# Side-chain chemistry at an antibody interface with a Massilia transporter associated domain

This site on a transporter associated domain-containing protein from Massilia poses a mixed chemical problem. Its loops present nonpolar side chains beside charged groups and exposed backbone, so a binder must cover the greasy surface while compensating polar atoms for the water they lose.

Target: MAAGSWLLDGDLPLARLRELLGIGLALPGEASGAYQTLAGFVLEQLGHMPAASDRFVWERYRFEVVDMDRHRIDRVLVSELGEAGGTAPAQPR

Starting antibody Fv: VH: EVQLEESGPELVRPGTSVKISCKASGYNIKDHLIGWVKQRPGHGFEWIGDIFPPNGKTTNNEKFRGKAILTADTSSSTAYMQLSSLTSEDSAVYFCARSDWRIKSPDYWGQGTSVTVSS VL: DIVLTQAAFSNPVTLGASASISCRSSKSLLDGDGIQLLYWYLQKPGQSPQLLIYQGSNRFSGAPDRFSGSGSGTDFTLRISRVEAEDVGVYYCAQDDGKRPTFGGGTKLEIK

The predicted pose of the binder on its target:
């Protein structure tokens, strides 16, 4: 099965991200109200000023900053790590 | 302690260029944007642009396109702004300021550089 | 551009009294993460601006606790609960939505 890949706006609401990825549970920090957008989730995970090519793995997904608008995350590439993937670190394909 | 130290006052003639420096200390210059702001009496504060020093990416206010060029040297922890083709409209105090990525706005400012353009 | 409107002068206050400074935005400053992207700066005579309040209501490090920010969307207020002589200066609201930051025209605090 081919892995999915999505180029998403940083302002995408997390509810829409969960719907898109088929995730039933809230993302880390979502229930506490710490952030409500894809950009907010990415900032929390990175913990520093983002730049293009910054990336991390969460669950079976890889998140990569594609474009910045000053301090705002504009575009994020989200990739599914294949059917065998889980919480493992990102693996280049 | 975060500090931004700007170069001293400039008295210059119309048509010339000037380069203002902004030396950062007390933090890693690679972790924050550095922005530049113009202040004139009667015109308030105007954002000129900012730079992310690690990769040199700039974003400029359209009003200052062709007027201001922003650069940075991470090895010396210094950002620069060059103003070209100076006119009396460029006479102002120019501030550099650090923007914190969590606060998302300037949190520490330089002392300001006065530029006076006179014939 | 987002326009921020401030009156040029506060109502004069006596030392120890409360003062309020208003800022109105031409557009809501609430971002997608629920943050009010509104900032308050004080510029004392001959000095650079100093950040007092960030994101609507949070006091920046070193700002006295007599300063507080409130409001949401398009209407914001900076309150100084016990004005001191050192509070004299011009108070600016500012916004930074990640695209093009803008500043209010400033409100001069006057002590009678």
């Amino acid at each position: 099965m081919a892995a999915g890949s999505w180029l998403l706006d940083g302002d995408l609401p997390l509810a829409r991200l969960r719907e898109l990825l088929g995730i039933g549970l809230a993302l880390p920090g979502e229930a506490s109200g710490a952030y409500q957008t894809l950009a907010g989730f990415v900032l929390e995970q990175l913990g520093h000023m983002p730049a293009a090519s910054d990336r991390f793995v969460w669950e079976r997904y890889r998140f990569e900053v594609v474009d910045m608008d000053r301090h705002r995350i504009d575009r994020v590439l989200v990739s599914e790590l294949g059917e065998a993937g889980g919480t493992a670190p990102a693996q280049p394909r | 302690e975060v500090q931004l130290e700007e170069s001293g006052p400039e008295l210059v003639r119309p048509g010339t260029s000037v380069k203002i420096s902004c030396k950062a200390s007390g933090y890693n210059i690679k972790d924050h944007l550095i922005g530049w702001v113009k202040q004139r009496p009667g015109h308030g504060f105007e954002w000129i642009g900012d730079i992310f020093p690690p990769n040199g990416k700039t974003t400029n206010n359209e009003k200052f396109r062709g007027k201001a060029i922003l650069t940075a040297d991470t090895s010396s922890s210094t950002a620069y702004m060059q103003l070209s083709s100076l006119t009396s409209e460029d006479s102002a105090v120019y501030f550099c300021a650090r923007s914190d990525w969590r606060i998302k706005s300037p949190d520490y400012w330089g002392q300001g550089t006065s530029v006076t353009v006179s014939s | 551009d987002i326009v921020l409107t401030q009156a040029a002068f506060s109502n004069p206050v006596t030392l120890g009294a409360s003062a309020s400074i208003s800022c109105r935005s031409s557009k809501s400053l609430l971002d997608g993460d629920g943050i009010q992207l509104l900032y308050w700066y004080l510029q004392k005579p001959g000095q650079s601006p100093q950040l007092l309040i960030y994101q609507g209501s949070n006091r920046f490090s070193g700002a006295p606790d007599r300063f507080s920010g409130s409001g949401s969307g398009t209407d914001f207020t900076l309150r100084i609960s016990r004005v001191e002589a050192e509070d004299v200066g011009v108070y600016y609201c500012a916004q930074d939505d990640g695209k093009r930051p803008t500043f209010g025209g400033g409100t001069k605090l006057e002590i009678k």

All structures and effects on binding described here are computed, not measured. Binder residues carry H: (heavy chain) or L: (light chain), and target residues have no prefix. Numbering is sequential along each chain. The parent sequence is the best design at each step.

## 1. H:D50S/L:P101I

H:Asp50 forms a salt bridge with target Arg70, and L:Pro101 rests against the same arginine. Predicted target engagement is reduced relative to the parent sequence, which is kept. Both new residues contact Arg70, but the serine offers only a neutral hydrogen bond, and L:Asp96 no longer packs against His71. Losing the charge pair is a likely cause.

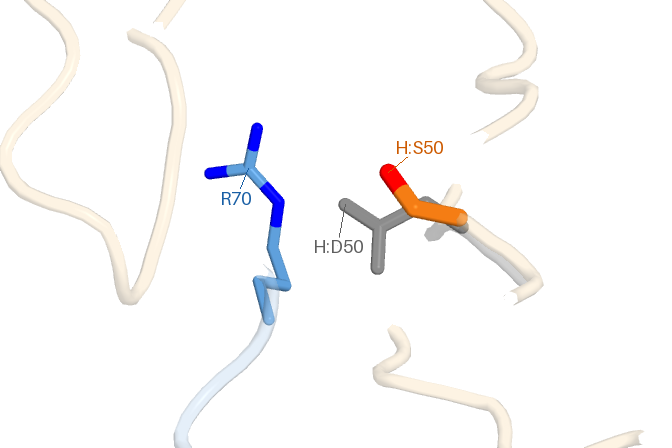
H:D50S beside Arg70, with the old side chain in gray, the new one in orange and the target in blue. In every panel, a dashed line is a polar contact in that particular model; only those that persist from model to model count as bonds in the text.

## 2. H:F52N/H:K104L/L:G98H

H:Phe52 lies against Met49, H:Lys104 contacts His71 and hydrogen-bonds to it through its backbone, and the L:Gly98 backbone bonds to Arg70. Binding is expected to decrease, so the edits are dropped. The variant has no reliable modelled pose, leaving the cause unresolved.

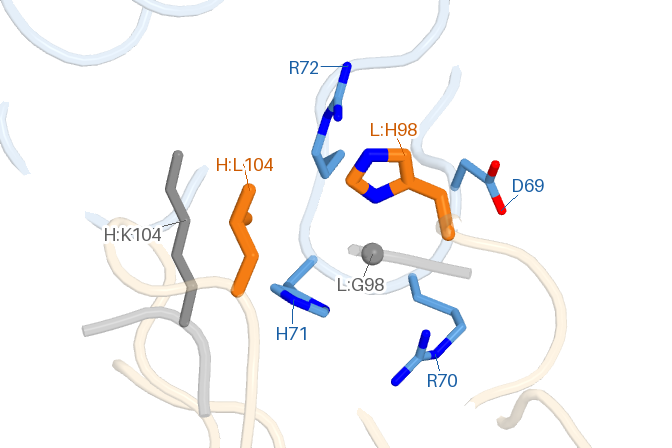
L:G98H/H:K104L with Asp69, Arg70, His71 and Arg72.

## 3. H:F52N/H:I103L

H:Phe52 in CDR-H2 covers Met49, whereas H:Ile103 in CDR-H3 has no persistent target contact. In predicted binding, the variant is impaired and is set aside. H:Asn52 only grazes Met49, suggesting that a small amide poorly replaces the ring in this background, although an indirect effect of H:I103L remains possible.

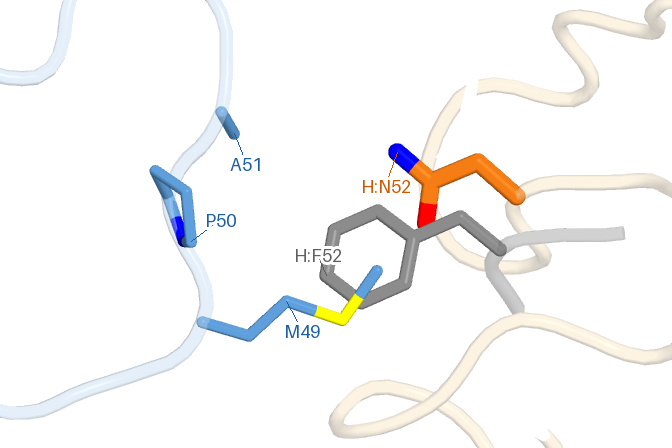
H:F52N with Met49, Pro50 and Ala51.

## 4. H:D50Q/L:D96S/L:G98N

Both aspartates pair with Arg70, L:Asp96 also hydrogen-bonds to His71, and L:Gly98 meets Arg70 through its backbone. Computed affinity falls far below that of the parent sequence, which stands. No dependable pose emerges, plausibly because Arg70 loses the carboxylates that offset its charge.

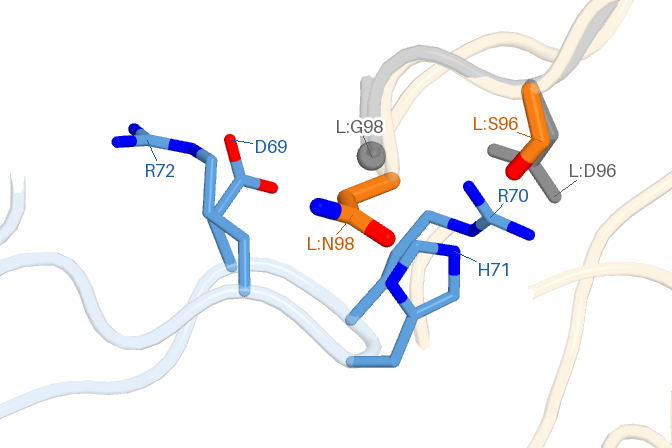
L:G98N/L:D96S laid onto the parent pose, near Asp69, Arg70, His71 and Arg72.

## 5. H:P54F/H:T59D

In CDR-H2, H:Pro54 makes no lasting target contact, and H:Thr59 lies against Arg70. Computationally, the variant binds more favorably and becomes the parent sequence. H:Phe54 reaches Ala51 and Arg93, while H:Asp59 touches Arg70 without forming a salt bridge. H:Lys57 loses its ion pair with Asp67. The added aromatic surface may explain the gain, but the edits are not tested separately.

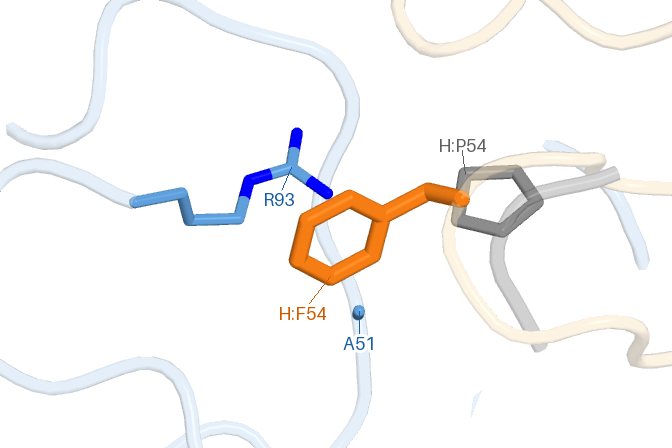
H:P54F with Ala51 and Arg93.

## 6. L:G32F/L:G98E

L:Gly32 brushes Gln36 and Thr37, and L:Gly98 now only skims the stretch from Asp69 to Arg72. The variant should bind about as well as the parent sequence, which is retained. L:Phe32 gains contact with Asp11, while L:Glu98 scarcely reaches the target. His71 loses its hydrogen bond from H:Lys104 and its packing with L:Asp96, and H:Asp59 approaches the like-charged Asp69. Gains and losses may cancel.

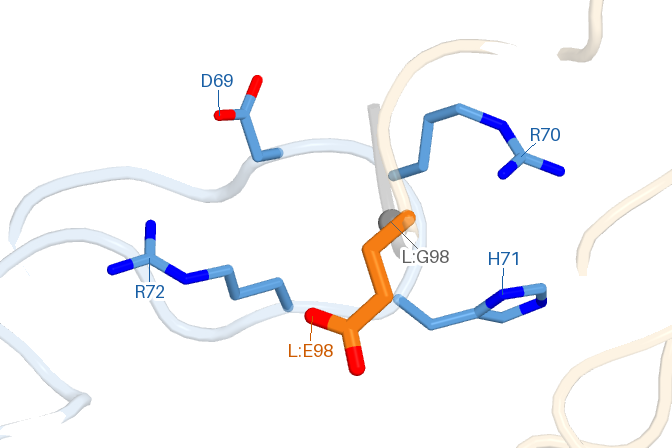
L:G98E with Asp69, Arg70, His71 and Arg72.

## 7. L:D33Q/L:D96K

L:Asp33 in CDR-L1 sits against Tyr35 and Thr37, hydrogen-bonding to the Thr37 side chain and the backbone of Gln36 and Thr37. L:Asp96 engages Arg70 and His71. Predicted engagement is greatly reduced, and neither edit is kept. With no trustworthy pose, the explanation is inferred: lysine probably repels Arg70, and neutral glutamine may accept backbone hydrogen bonds less strongly.

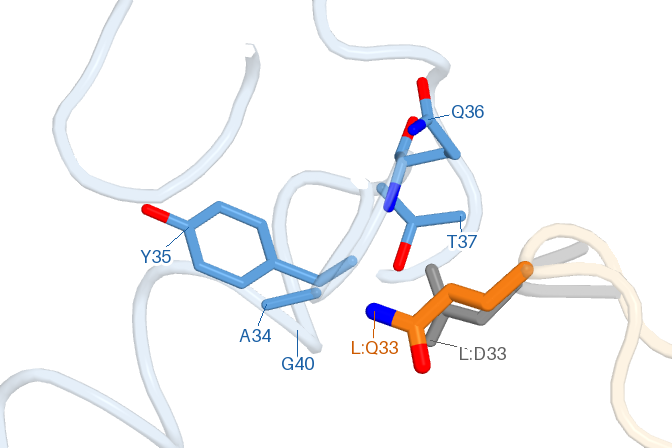
L:D33Q laid onto the parent pose, near Tyr35, Gln36, Thr37 and Gly40.

## 8. L:D33S/L:G98W

L:Asp33 bonds to the Gln36–Thr37 segment, while L:Gly98 lies at the fringe of the Arg70 loop. Binding is expected to decrease sharply, leaving the parent sequence in place. The complex cannot be modelled with confidence. Serine may lack the reach and charge needed at L:33, and tryptophan may crowd CDR-L3.

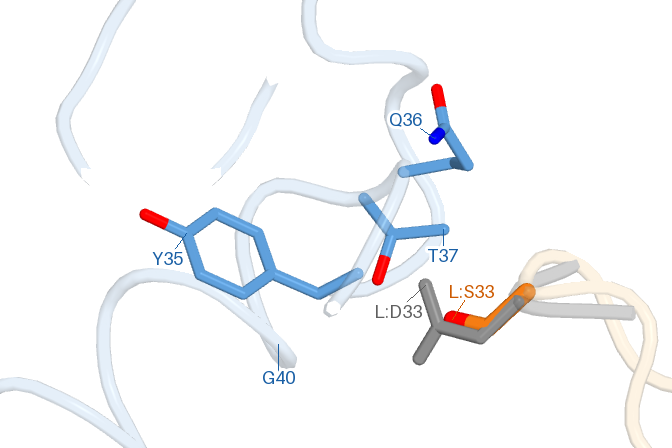
L:D33S laid onto the parent pose, near Tyr35, Gln36, Thr37 and Gly40.

## 9. H:F52N/L:D97E

H:Phe52 contacts Met49, and L:Asp97 lightly touches His71 and Arg72. Predicted binding is essentially unchanged, and the variant is not adopted. H:Asn52 skims Met49, Pro50 and Ala51, L:Glu97 has no stable contact, and H:Asp59 again nears Asp69. The contrast with variant 3 suggests that context matters at H:52, with nearby H:Phe54 perhaps compensating for the missing ring.

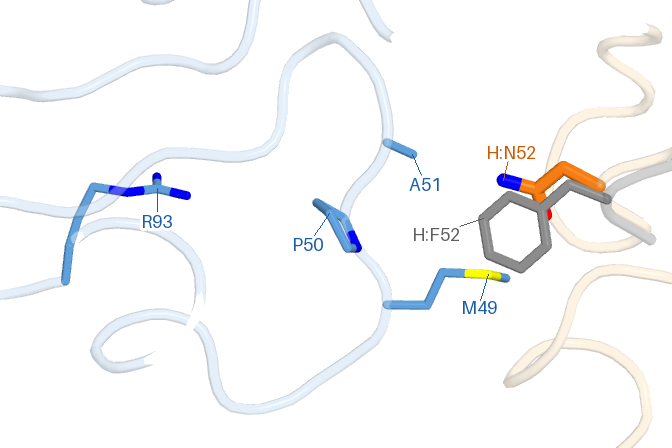
H:F52N with Met49, Pro50, Ala51 and Arg93.

## 10. H:L33Q/H:N55R/H:W101I

H:Leu33 nestles among Met49, Arg70 and His71, H:Asn55 grazes Ala51, and H:Trp101 spans Leu43, Gly47, His48 and Met49. Modelled affinity stands far below that of the parent sequence, so the edits are discarded. No reliable pose results. Isoleucine probably cannot cover what the broad indole does, and glutamine brings polarity to a packed position, but the individual costs are unknown.

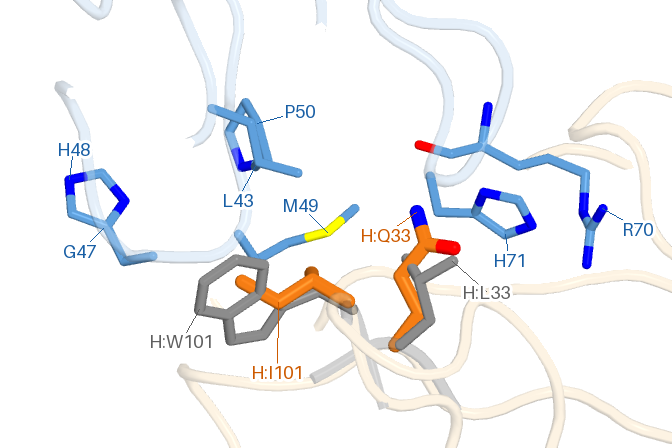
H:W101I/H:L33Q laid onto the parent pose, near Leu43, His48, Met49, Arg70 and His71.

## 11. H:F52Y/L:D33K/L:D96F

H:Phe52 meets Met49, L:Asp33 bonds to Gln36 and Thr37, and L:Asp96 bridges Arg70 and His71. Computationally, the variant binds far less favorably and is not carried forward. Its placement is uncertain. Reversing one acidic charge and removing another seem likelier causes than the added tyrosine hydroxyl.

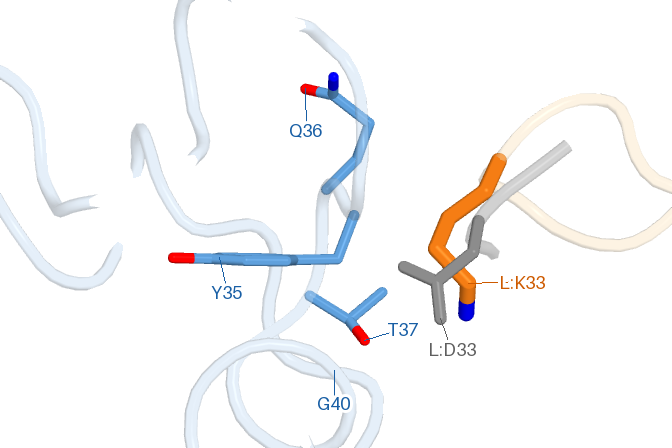
L:D33K laid onto the parent pose, near Tyr35, Gln36, Thr37 and Gly40.

## 12. L:G32P/L:G98M

Both glycines make only glancing contacts, L:Gly32 with Gln36 and Thr37, and L:Gly98 with the Arg70 loop. The variant should bind more tightly and becomes the parent sequence. L:Pro32 settles against Asp11, while L:Met98 finds no consistent partner. His71 loses its hydrogen bonds with H:Lys104 and L:Asp96, and H:Asp59 sits near Asp69. These contacts do not readily explain the gain, though proline may usefully stiffen CDR-L1.

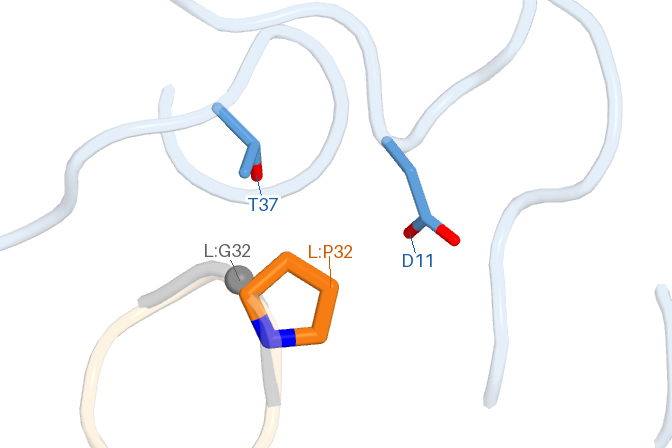
L:G32P with Asp11 and Thr37.

## 13. H:D59T/H:S99D/L:D33E

H:Asp59 touches Arg70 close to Asp69, H:Ser99 rests against His71, and L:Asp33 holds the Tyr35–Thr37 segment. Predicted engagement is improved, and all three edits enter the parent sequence.

H:Asp99 in CDR-H3 forms a salt bridge with Arg70 and a hydrogen bond with His71. The longer L:Glu33 preserves the aspartate's interactions, reaches the backbone of helical Gly40, and bonds to Gln36 through its own backbone. The restored H:Thr59 still contacts Arg70 without placing a negative charge by Asp69, although H:Lys57 loses packing against Met68. Each edit plausibly helps, and none can be credited alone.

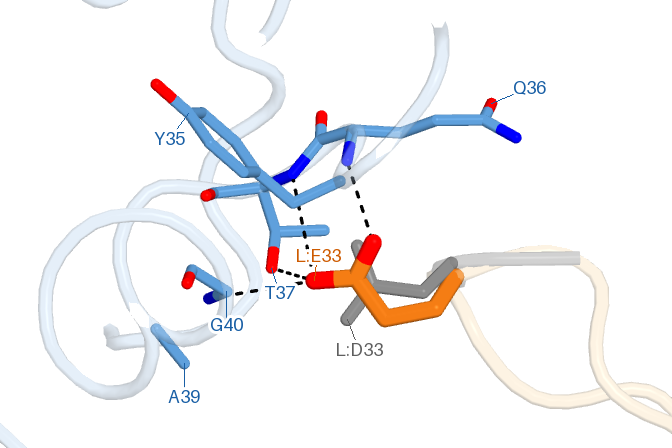
L:D33E with Tyr35, Gln36, Thr37, Ala39 and Gly40.

## 14. H:D50G/L:D97E

H:Asp50 pairs with Arg70, and L:Asp97 now packs against and hydrogen-bonds to His71. Binding is expected to decrease steeply, so the parent sequence stays. No credible pose is obtained. Loss of the H:Asp50 carboxylate is a likely cause, consistent with variants 1 and 4. L:D97E, tolerated in variant 9, may also cost more now that this position engages His71.

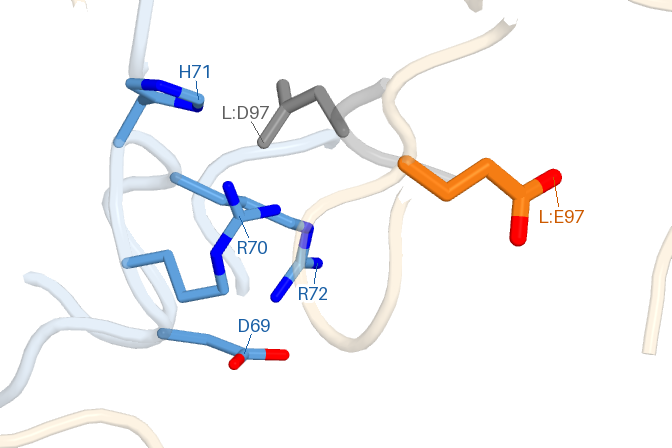
L:D97E laid onto the parent pose, near Asp69, Arg70, His71 and Arg72.

## 15. H:F52G/H:D99T

H:Phe52 covers Met49, and H:Asp99 links Arg70 and His71. Predicted affinity stands far below that of the parent sequence, which is retained. The pose is unresolved, but threonine cannot form the salt bridge, and glycine probably uncovers Met49 while loosening CDR-H2.

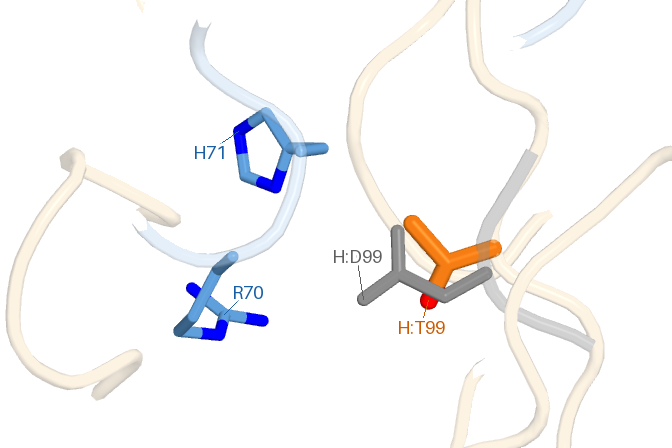
H:D99T with Arg70 and His71.

## The resulting design and what the target wants

Variant 13 is the best overall. It carries H:P54F/H:S99D/L:G32P/L:D33E/L:G98M, has a confidently modelled interface, and is predicted to bind far better than the starting Fv.

Final sequence: VH: EVQLEESGPELVRPGTSVKISCKASGYNIKDHLIGWVKQRPGHGFEWIGDIFPFNGKTTNNEKFRGKAILTADTSSSTAYMQLSSLTSEDSAVYFCARDDWRIKSPDYWGQGTSVTVSS VL: DIVLTQAAFSNPVTLGASASISCRSSKSLLDPEGIQLLYWYLQKPGQSPQLLIYQGSNRFSGAPDRFSGSGSGTDFTLRISRVEAEDVGVYYCAQDDMKRPTFGGGTKLEIK

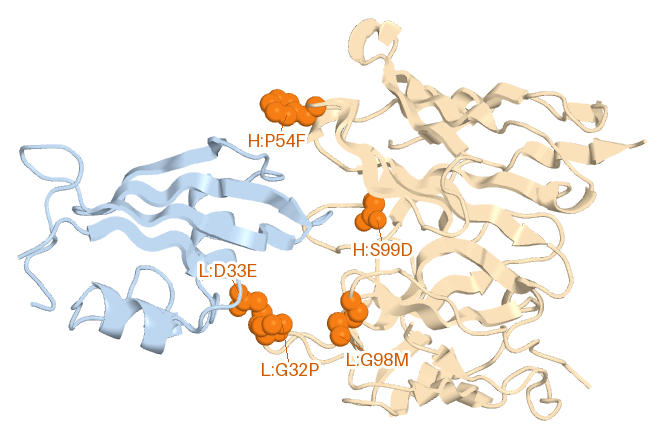
The final complex, with the target in pale blue, the binder in pale orange and side chains that differ from the start as orange spheres.

The predictions favor an acidic pocket around Arg70 and His71. H:Asp50, H:Asp99 and L:Asp96 pair with the arginine, while H:Leu33, H:Trp47, H:Thr59 and L:Pro101 enclose it. H:Asp99 and L:Asp97 hydrogen-bond to the histidine. Placement appears to matter, since an acid at H:59 forms no salt bridge and can approach Asp69.

They also favor a carboxylate at L:33 facing the backbone of Gln36 and Thr37, with glutamate extending to Gly40 and the adjacent L:Pro32 meeting Asp11. The surface from Leu43 to Ala51 appears to suit broad aromatic side chains, supplied by H:Trp101, H:Phe54 and, depending on context, H:Phe52.

Because edits come in groups, these preferences are inferences. The predictions argue against neutralizing the acids around Arg70, placing neutral or positive side chains at L:33 or L:96, and stripping nonpolar cover from Met49.